# Recognition of a PadR family regulator by a helical minibinder

The target was a DNA-binding transcriptional regulator of the PadR family, from the Terrabacteria group, and the sequence used may represent only one domain of it.

Target sequence: MSRELPKNDLPTLILAVLADGPRHGYAIARSIEARSEGMLTAREGTLYPALRQLESDTFIESLWEHPVSGPARKVYRLTETGRAECAQRVAAWQKYAAAFGAIVGGKTNEQPA

The starting design was a minibinder of 69 residues: MNLTPEERRRLAAYERILAELTEAVRASGDPEERRALKFQMMQVIEDIKEGVDVDEEYLERLRREVRAL

Computed backbone of the complex, before any changes:
Amino acid sequence: MSRELPKNDLPTLILAVLADGPRHGYAIARSIEARSEGMLTAREGTLYPALRQLESDTFIESLWEHPVSGPARKVYRLTETGRAECAQRVAAWQKYAAAFGAIVGGKTNEQPA
Amino acid sequence: MNLTPEERRRLAAYERILAELTEAVRASGDPEERRALKFQMMQVIEDIKEGVDVDEEYLERLRREVRAL
């Protein structure tokens, strides 16, 4: 059973996907679903507001690609500011995940207060 | 809907893109390609919402049409 991503989690995942290169919106959604082995989905109604906010904040930008055949596609990529923001958010999340894991993993890093 | 001339031109351009995407979906037998095209159609509908002062009934009609493809 897949779960729709909470709004606060999705922007970091979008930035992380785009760190691997430019992608159109469907490819972003597919990458999130595939990398989470189907546990997370990013549908249009959730994905586009997040993309719009990231673009408004200048962390990503978009351009229309015009392939030789077929309709134009809107492709997103990280800006320089977005790359820095992505690194910062990923690092913060990794610290949180490590702290969470230490508590719930059955062993704590025992240190005197 | 009470659109300015610029908004009407912008809407017409978006509607042409939607028509092209519709034809691409109908011509595609590849389920992954069809999903990607329909996803892009939803993106165009959201661009209309943000860039043209249309009512929500118009937008929801377009969304229903995409879902029916």
């Amino acid at each position: 059973m897949s779960r729709e991503l909470p709004k606060n989690d999705l922007p970091t995942l979008i930035l992380a996907v785009l760190a691997d290169g430019p992608r159109h919106g469907y490819a972003i959604a597919r990458s999130i679903e595939a990398r989470s082995e189907g546990m997370l989905t990013a549908r249009e109604g959730t994905l586009y507001p997040a993309l719009r906010q990231l673009e408004s904040d200048t962390f990503i930008e978009s351009l229309w690609e015009h392939p030789v055949s077929g309709p134009a596609r809107k492709v997103y990529r990280l800006t320089e500011t977005g790359r820095a923001e992505c690194a910062q958010r990923v690092a913060a999340w990794q610290k949180y995940a490590a702290a969470f894991g230490a508590i719930v993993g059955g062993k704590t890093n025992e240190q005197p207060a | 809907m009470n659109l300015t001339p610029e908004e009407r031109r912008r809407l017409a351009a978006y509607e042409r893109i939607l028509a092209e995407l519709t034809e691409a979906v109908r011509a595609s037998g590849d389920p992954e390609e069809r999903r990607a095209l329909k996803f892009q159609m939803m993106q165009v509908i959201e661009d209309i919402k943000e860039g043209v002062d249309v009512d929500e009934e118009y937008l929801e009609r377009l969304r229903r049409e995409v879902r029916a493809l």

The site on the target combined helical residues, including Gly25, Tyr26, Glu44 and Tyr48, with strand residues Trp64, Arg73 and Lys74 and loop residues such as His24, Pro71 and Ala72. The binder began with its second helix along this surface and its first helix against the target's Pro71.

All structures and outcomes described here were computed, not measured. Each mutant was made from, and compared with, the best design up to that point, called the reference.

## A36G

A36G, in the binder's second helix, was predicted to stabilize the complex. Ala36 had rested against the target's Tyr26, which glycine only grazed. A hydrogen bond to the backbone of target Ala72 passed from the binder's Gln40 to its Glu20. These contacts did not clearly explain the gain, but the mutant became the reference.

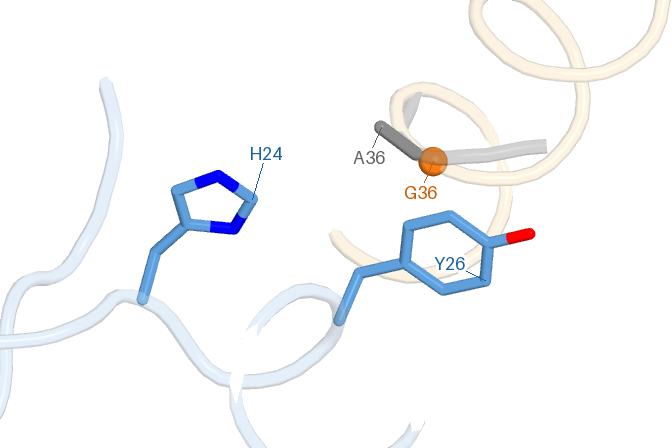
A36G near target His24 and Tyr26, with the old side chain in gray, the new one in orange and target residues in blue. Only one of the repeated predictions is pictured each time, with dashes for its possible hydrogen bonds; some don't hold up in repeat predictions, and the text doesn't count them.

## G36E and Q43L

With G36E and Q43L together, predicted affinity increased. Binder Glu36 restored contact with the target's Tyr26 and formed a salt bridge with its Arg73. Further along the helix, Leu43 gave up glutamine's hydrogen bond to target Tyr76 but lay against Tyr48, Trp64 and Lys74. Charge pairing and nonpolar burial may both have helped, although their shares could not be separated. Both edits were kept.

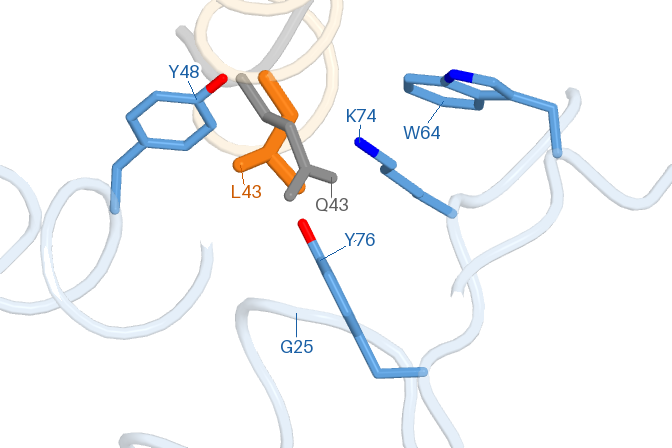
Q43L with target Gly25, Tyr48, Trp64, Lys74 and Tyr76.

## M42R

The M42R mutant outperformed the reference in silico. Binder Met42 had no persistent contact with the target, whereas arginine lay along the target's Glu44 and formed a salt bridge with it. The gain probably came from placing a long, positive side chain within reach of that carboxylate. The edit was carried forward.

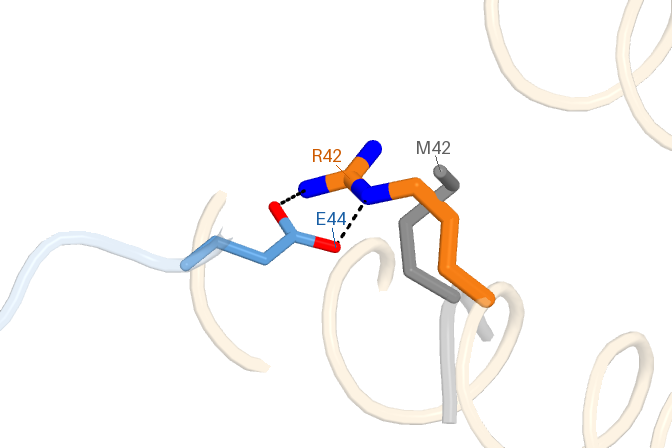
M42R beside target Glu44.

## L43G

L43G was predicted to diminish binding severely. Binder Leu43 had covered parts of the target's Tyr48 and Trp64, while glycine made only a glancing contact with Tyr48. The binder's Glu20 also lost its hydrogen bonds to target His66 and Ala72. Removing the side chain probably left a cavity, and glycine may have loosened the helix as well. Leucine stayed.

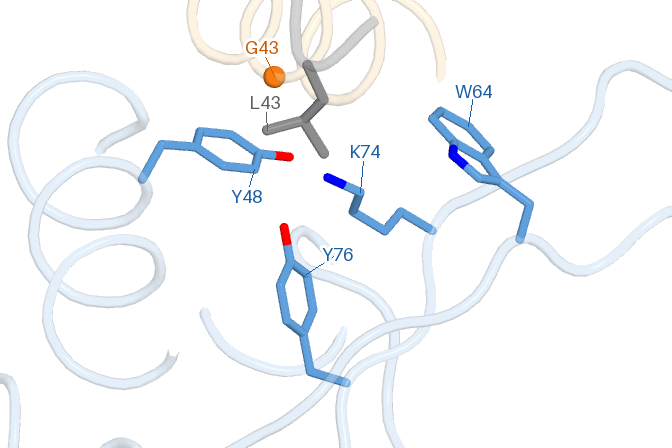
L43G with target Tyr48, Trp64, Lys74 and Tyr76.

## I17V and A24P

The modelled interaction became much weaker with I17V and A24P, both in the binder's first helix. Val17 still touched the target's Trp64, but Pro24 lost most of alanine's contact with target Pro71, and binder Glu20 again lost its hydrogen bonds. Proline lacks the amide hydrogen that a helix needs, making distortion a plausible cause, though neither edit was tested alone. Both were discarded.

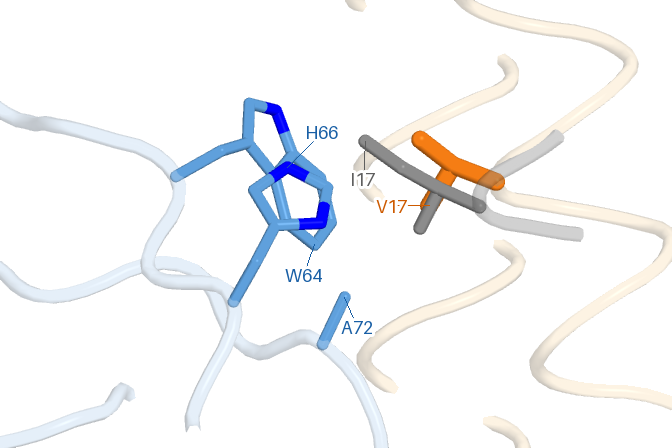
I17V with target Trp64, His66 and Ala72.

## Q40E

Q40E was predicted to boost binding. Binder Gln40 had touched the target's Arg73 and hydrogen-bonded to the backbone of its Lys74. Glutamate instead formed hydrogen bonds with target His24 and the backbone of Gly25 and Tyr26. The latter residues begin a helix, where free amide groups and a partial positive charge probably suited a carboxylate. Nearby, binder Leu43 exchanged its contact with target Trp64 for one with Gly25. This mutant became the reference.

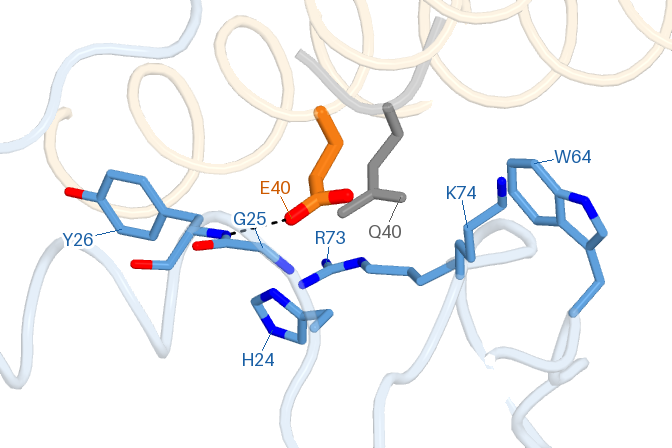
Q40E with target His24, Gly25, Tyr26, Trp64, Arg73 and Lys74.

## E46Y

Predicted affinity rose with E46Y. Binder Glu46 had touched the target's Tyr48 and shared a backbone hydrogen bond with it. Tyrosine lost that bond but spread across target Glu44, Gly45 and Tyr48. Glycine leaves the helix surface exposed, which probably allowed a flat ring to lie close, and removing a negative charge near Glu44 may also have helped. The edit was adopted.

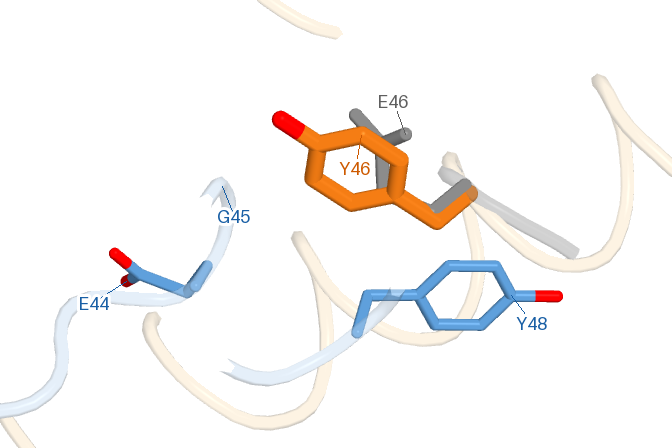
E46Y with target Glu44, Gly45 and Tyr48.

## R35K

R35K left predicted binding essentially unchanged. At binder position 35, arginine and lysine alike only brushed the target's Tyr26. The exchange preserved the charge at a seemingly peripheral position, and the reference kept arginine.

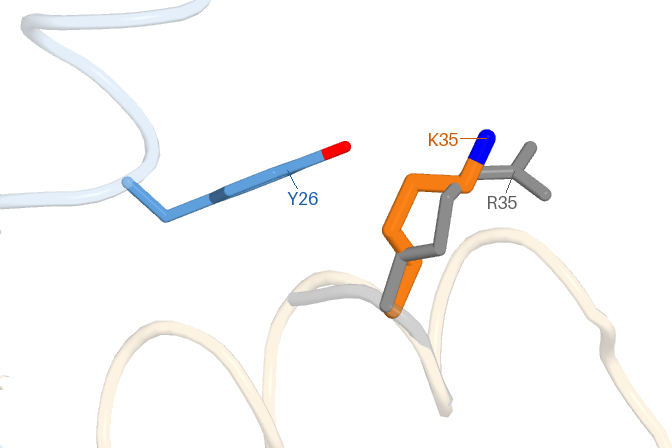
R35K near target Tyr26.

## E40M

E40M was predicted to destabilize the complex greatly. Methionine leaned on the target's Arg73 and made none of binder Glu40's hydrogen bonds to target His24, Gly25 and Tyr26. Together with the earlier comparison against glutamine, this suggested that the helix end needed a strong hydrogen-bond acceptor, which a thioether could not supply. Glutamate was retained.

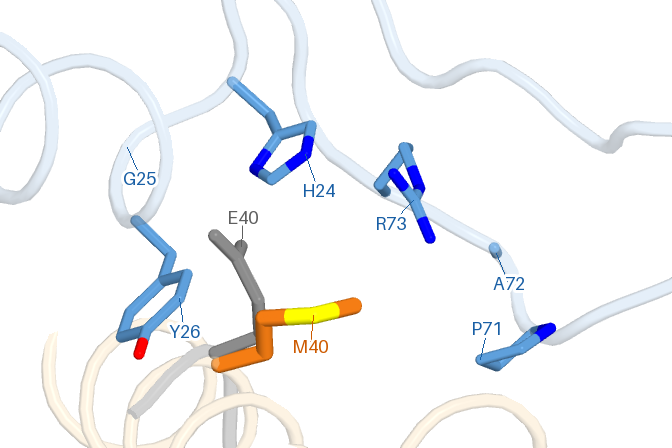
E40M with target His24, Gly25, Tyr26, Pro71, Ala72 and Arg73.

## L37M and D47N

The mutant carrying L37M and D47N underperformed by a wide margin in silico. Binder Leu37 had only skimmed the target's Pro71 and Arg73, and methionine made no lasting contact. Binder Asp47 had lain against target Tyr48, hydrogen-bonded to it and formed a salt bridge with Lys74, whereas asparagine offered only a hydrogen bond to Lys74. The lost charge was a likely cause, but a contribution from L37M could not be excluded. Neither edit was kept.

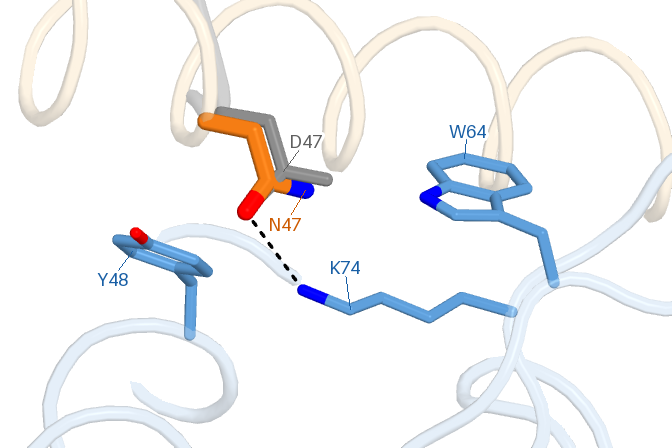
D47N with target Tyr48, Trp64 and Lys74.

## I17F

With I17F, the modelled interaction was about as strong as before. Binder Phe17 preserved isoleucine's contact with the target's Trp64 and also reached Ala72, while binder Glu20 regained a hydrogen bond to target His66. There was apparently room for a ring, but the extra contacts brought no clear benefit, and isoleucine remained.

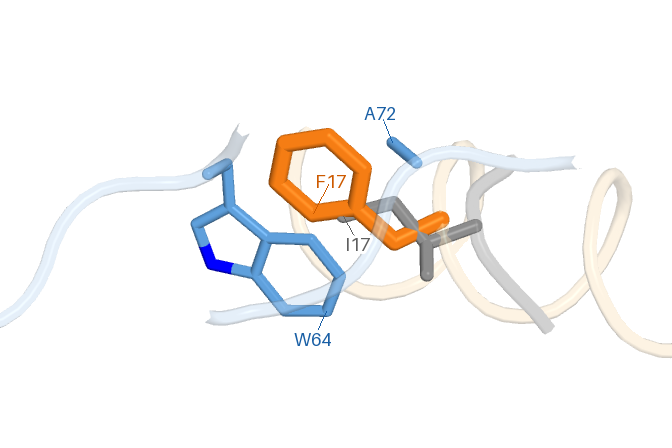
I17F with target Trp64 and Ala72.

## E32L and E36M

Combining E32L and E36M made little difference to predicted affinity. Binder Leu32 hardly reached the target's Tyr26 and lacked glutamate's hydrogen bond to it and salt bridge with Arg30. Binder Met36 stayed against target His24 and Tyr26, but without the hydrogen bond to His24 or the salt bridge with Arg73.

Binder Glu50 gained a salt bridge with target Arg52, which may have compensated. Alternatively, the lost polar contacts may have been worth little in competition with water. The reference was unchanged.

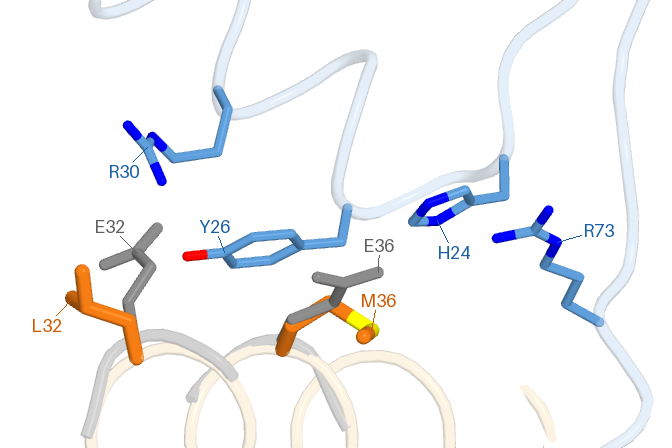
E36M and E32L with target His24, Tyr26, Arg30 and Arg73.

## E32M and L43V

Predicted affinity fell sharply with E32M and L43V. Binder Met32 touched the target's Tyr26 but lost glutamate's polar contacts. Binder Val43 met target Tyr48, Trp64 and Lys74, leaving the Gly25 and Glu44 surface that leucine had covered, and binder Glu40 lost its hydrogen bond to target His24.

Because the previous mutant had tolerated the loss of Glu32, the shorter, β-branched valine was the likelier cause, although it was not tested alone. Both edits were dropped.

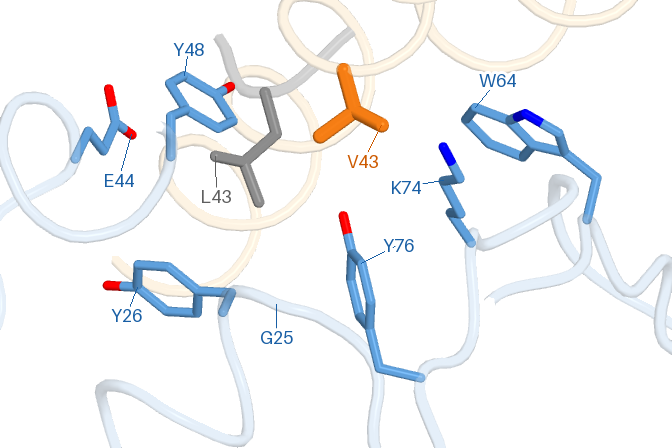
L43V with target Gly25, Tyr26, Glu44, Tyr48, Trp64, Lys74 and Tyr76.

## L21I

The L21I mutant performed on a par with the reference in silico. Both side chains at binder position 21 rested against the target's Pro71, suggesting that this nonpolar contact was insensitive to branching. Leucine was kept.

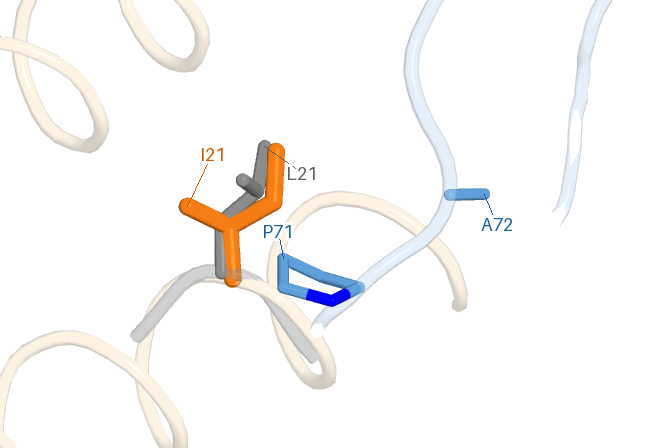
L21I with target Pro71 and Ala72.

## D47W

D47W made the modelled interaction far weaker. Tryptophan lay against the target's Tyr48 and Lys74, but binder Asp47's hydrogen bond and salt bridge to those residues were gone. As with the mutant containing asparagine here, the result pointed to a need for the carboxylate, though the bulky ring may have added to the penalty. Aspartate stayed.

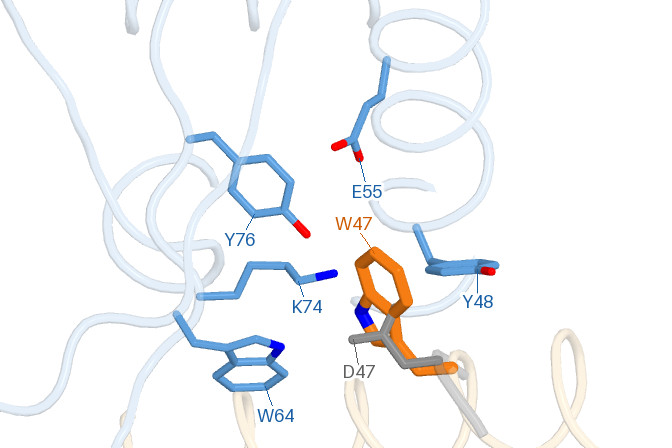
D47W with target Tyr48, Glu55, Trp64, Lys74 and Tyr76.

## Y46F

Y46F had no appreciable effect on predicted binding. Phenylalanine covered the target's Glu44, Gly45 and Tyr48 just as binder Tyr46 had, implying that the ring mattered more than its hydroxyl. The reference kept tyrosine.

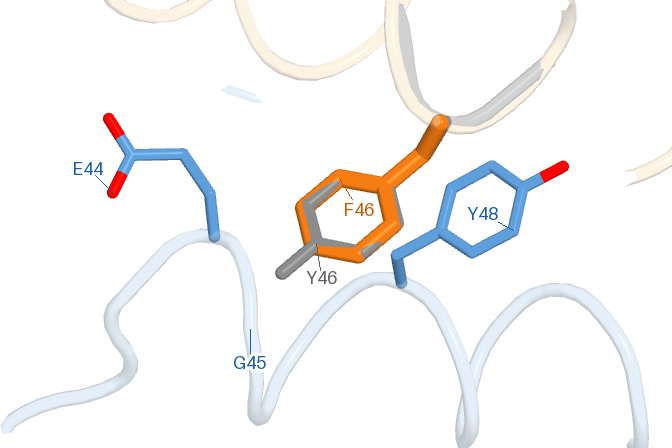
Y46F with target Glu44, Gly45 and Tyr48.

## F39W

F39W was predicted to destabilize the complex markedly. Tryptophan occupied the same pocket as binder Phe39, lined by the target's Gly25, Tyr26, Ala29, Arg43, Glu44 and Leu47. However, the neighboring binder Glu40 lost its hydrogen bonds to target His24 and Gly25 and turned toward Trp64 and Lys74. The larger ring probably shifted the binder's helix enough to disturb that polar anchor, and the edit was not kept.

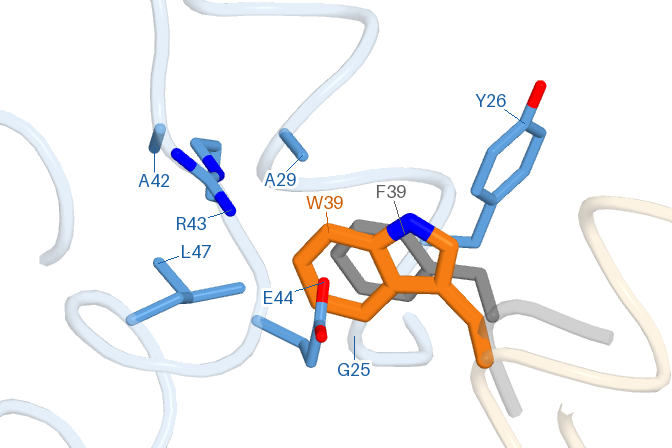
F39W with target Gly25, Tyr26, Ala29, Ala42, Arg43, Glu44 and Leu47.

## The final design

The best design was the reference established by E46Y. It differed from the start by A36E, Q40E, M42R, Q43L and E46Y, all in the second helix. It far outperformed the starting design in silico, and its interface was predicted with confidence.

Final sequence: MNLTPEERRRLAAYERILAELTEAVRASGDPEERRELKFEMRLVIYDIKEGVDVDEEYLERLRREVRAL

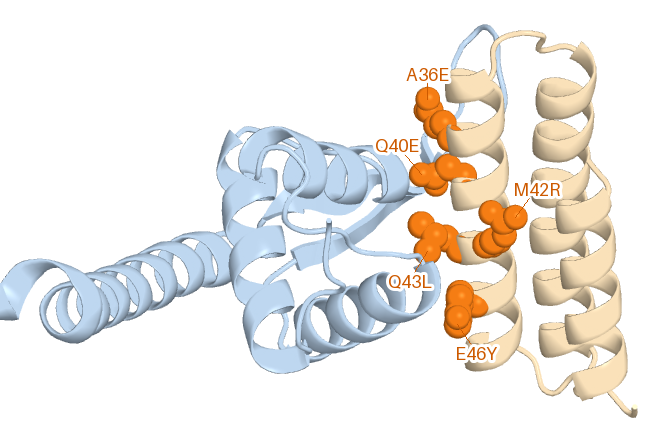
The final complex, with the target in pale blue, the binder in pale orange and the side chains that differ from the start as orange spheres.

## What the target wants from a binder

The predictions favored a helix with closely fitted nonpolar side chains: phenylalanine at binder position 39 in the pocket by target Ala29 and Leu47, leucine at 43 between target Gly25 and Tyr48, and tyrosine or phenylalanine at 46 over target Gly45. Around these, they favored binder Glu40 at the helix end by target His24, binder Asp47 against target Tyr48 and Lys74, and binder Arg42 paired with target Glu44. Binder positions 17, 21 and 35 accepted similar side chains, and the glutamates at 32 and 36 could be replaced together at little predicted cost.

The predictions disfavored tryptophan at binder position 39, glycine at 43 and loss of the carboxylate at 40 or 47. Valine at 43 and proline at 24 also appeared best avoided, although each was seen only alongside another edit.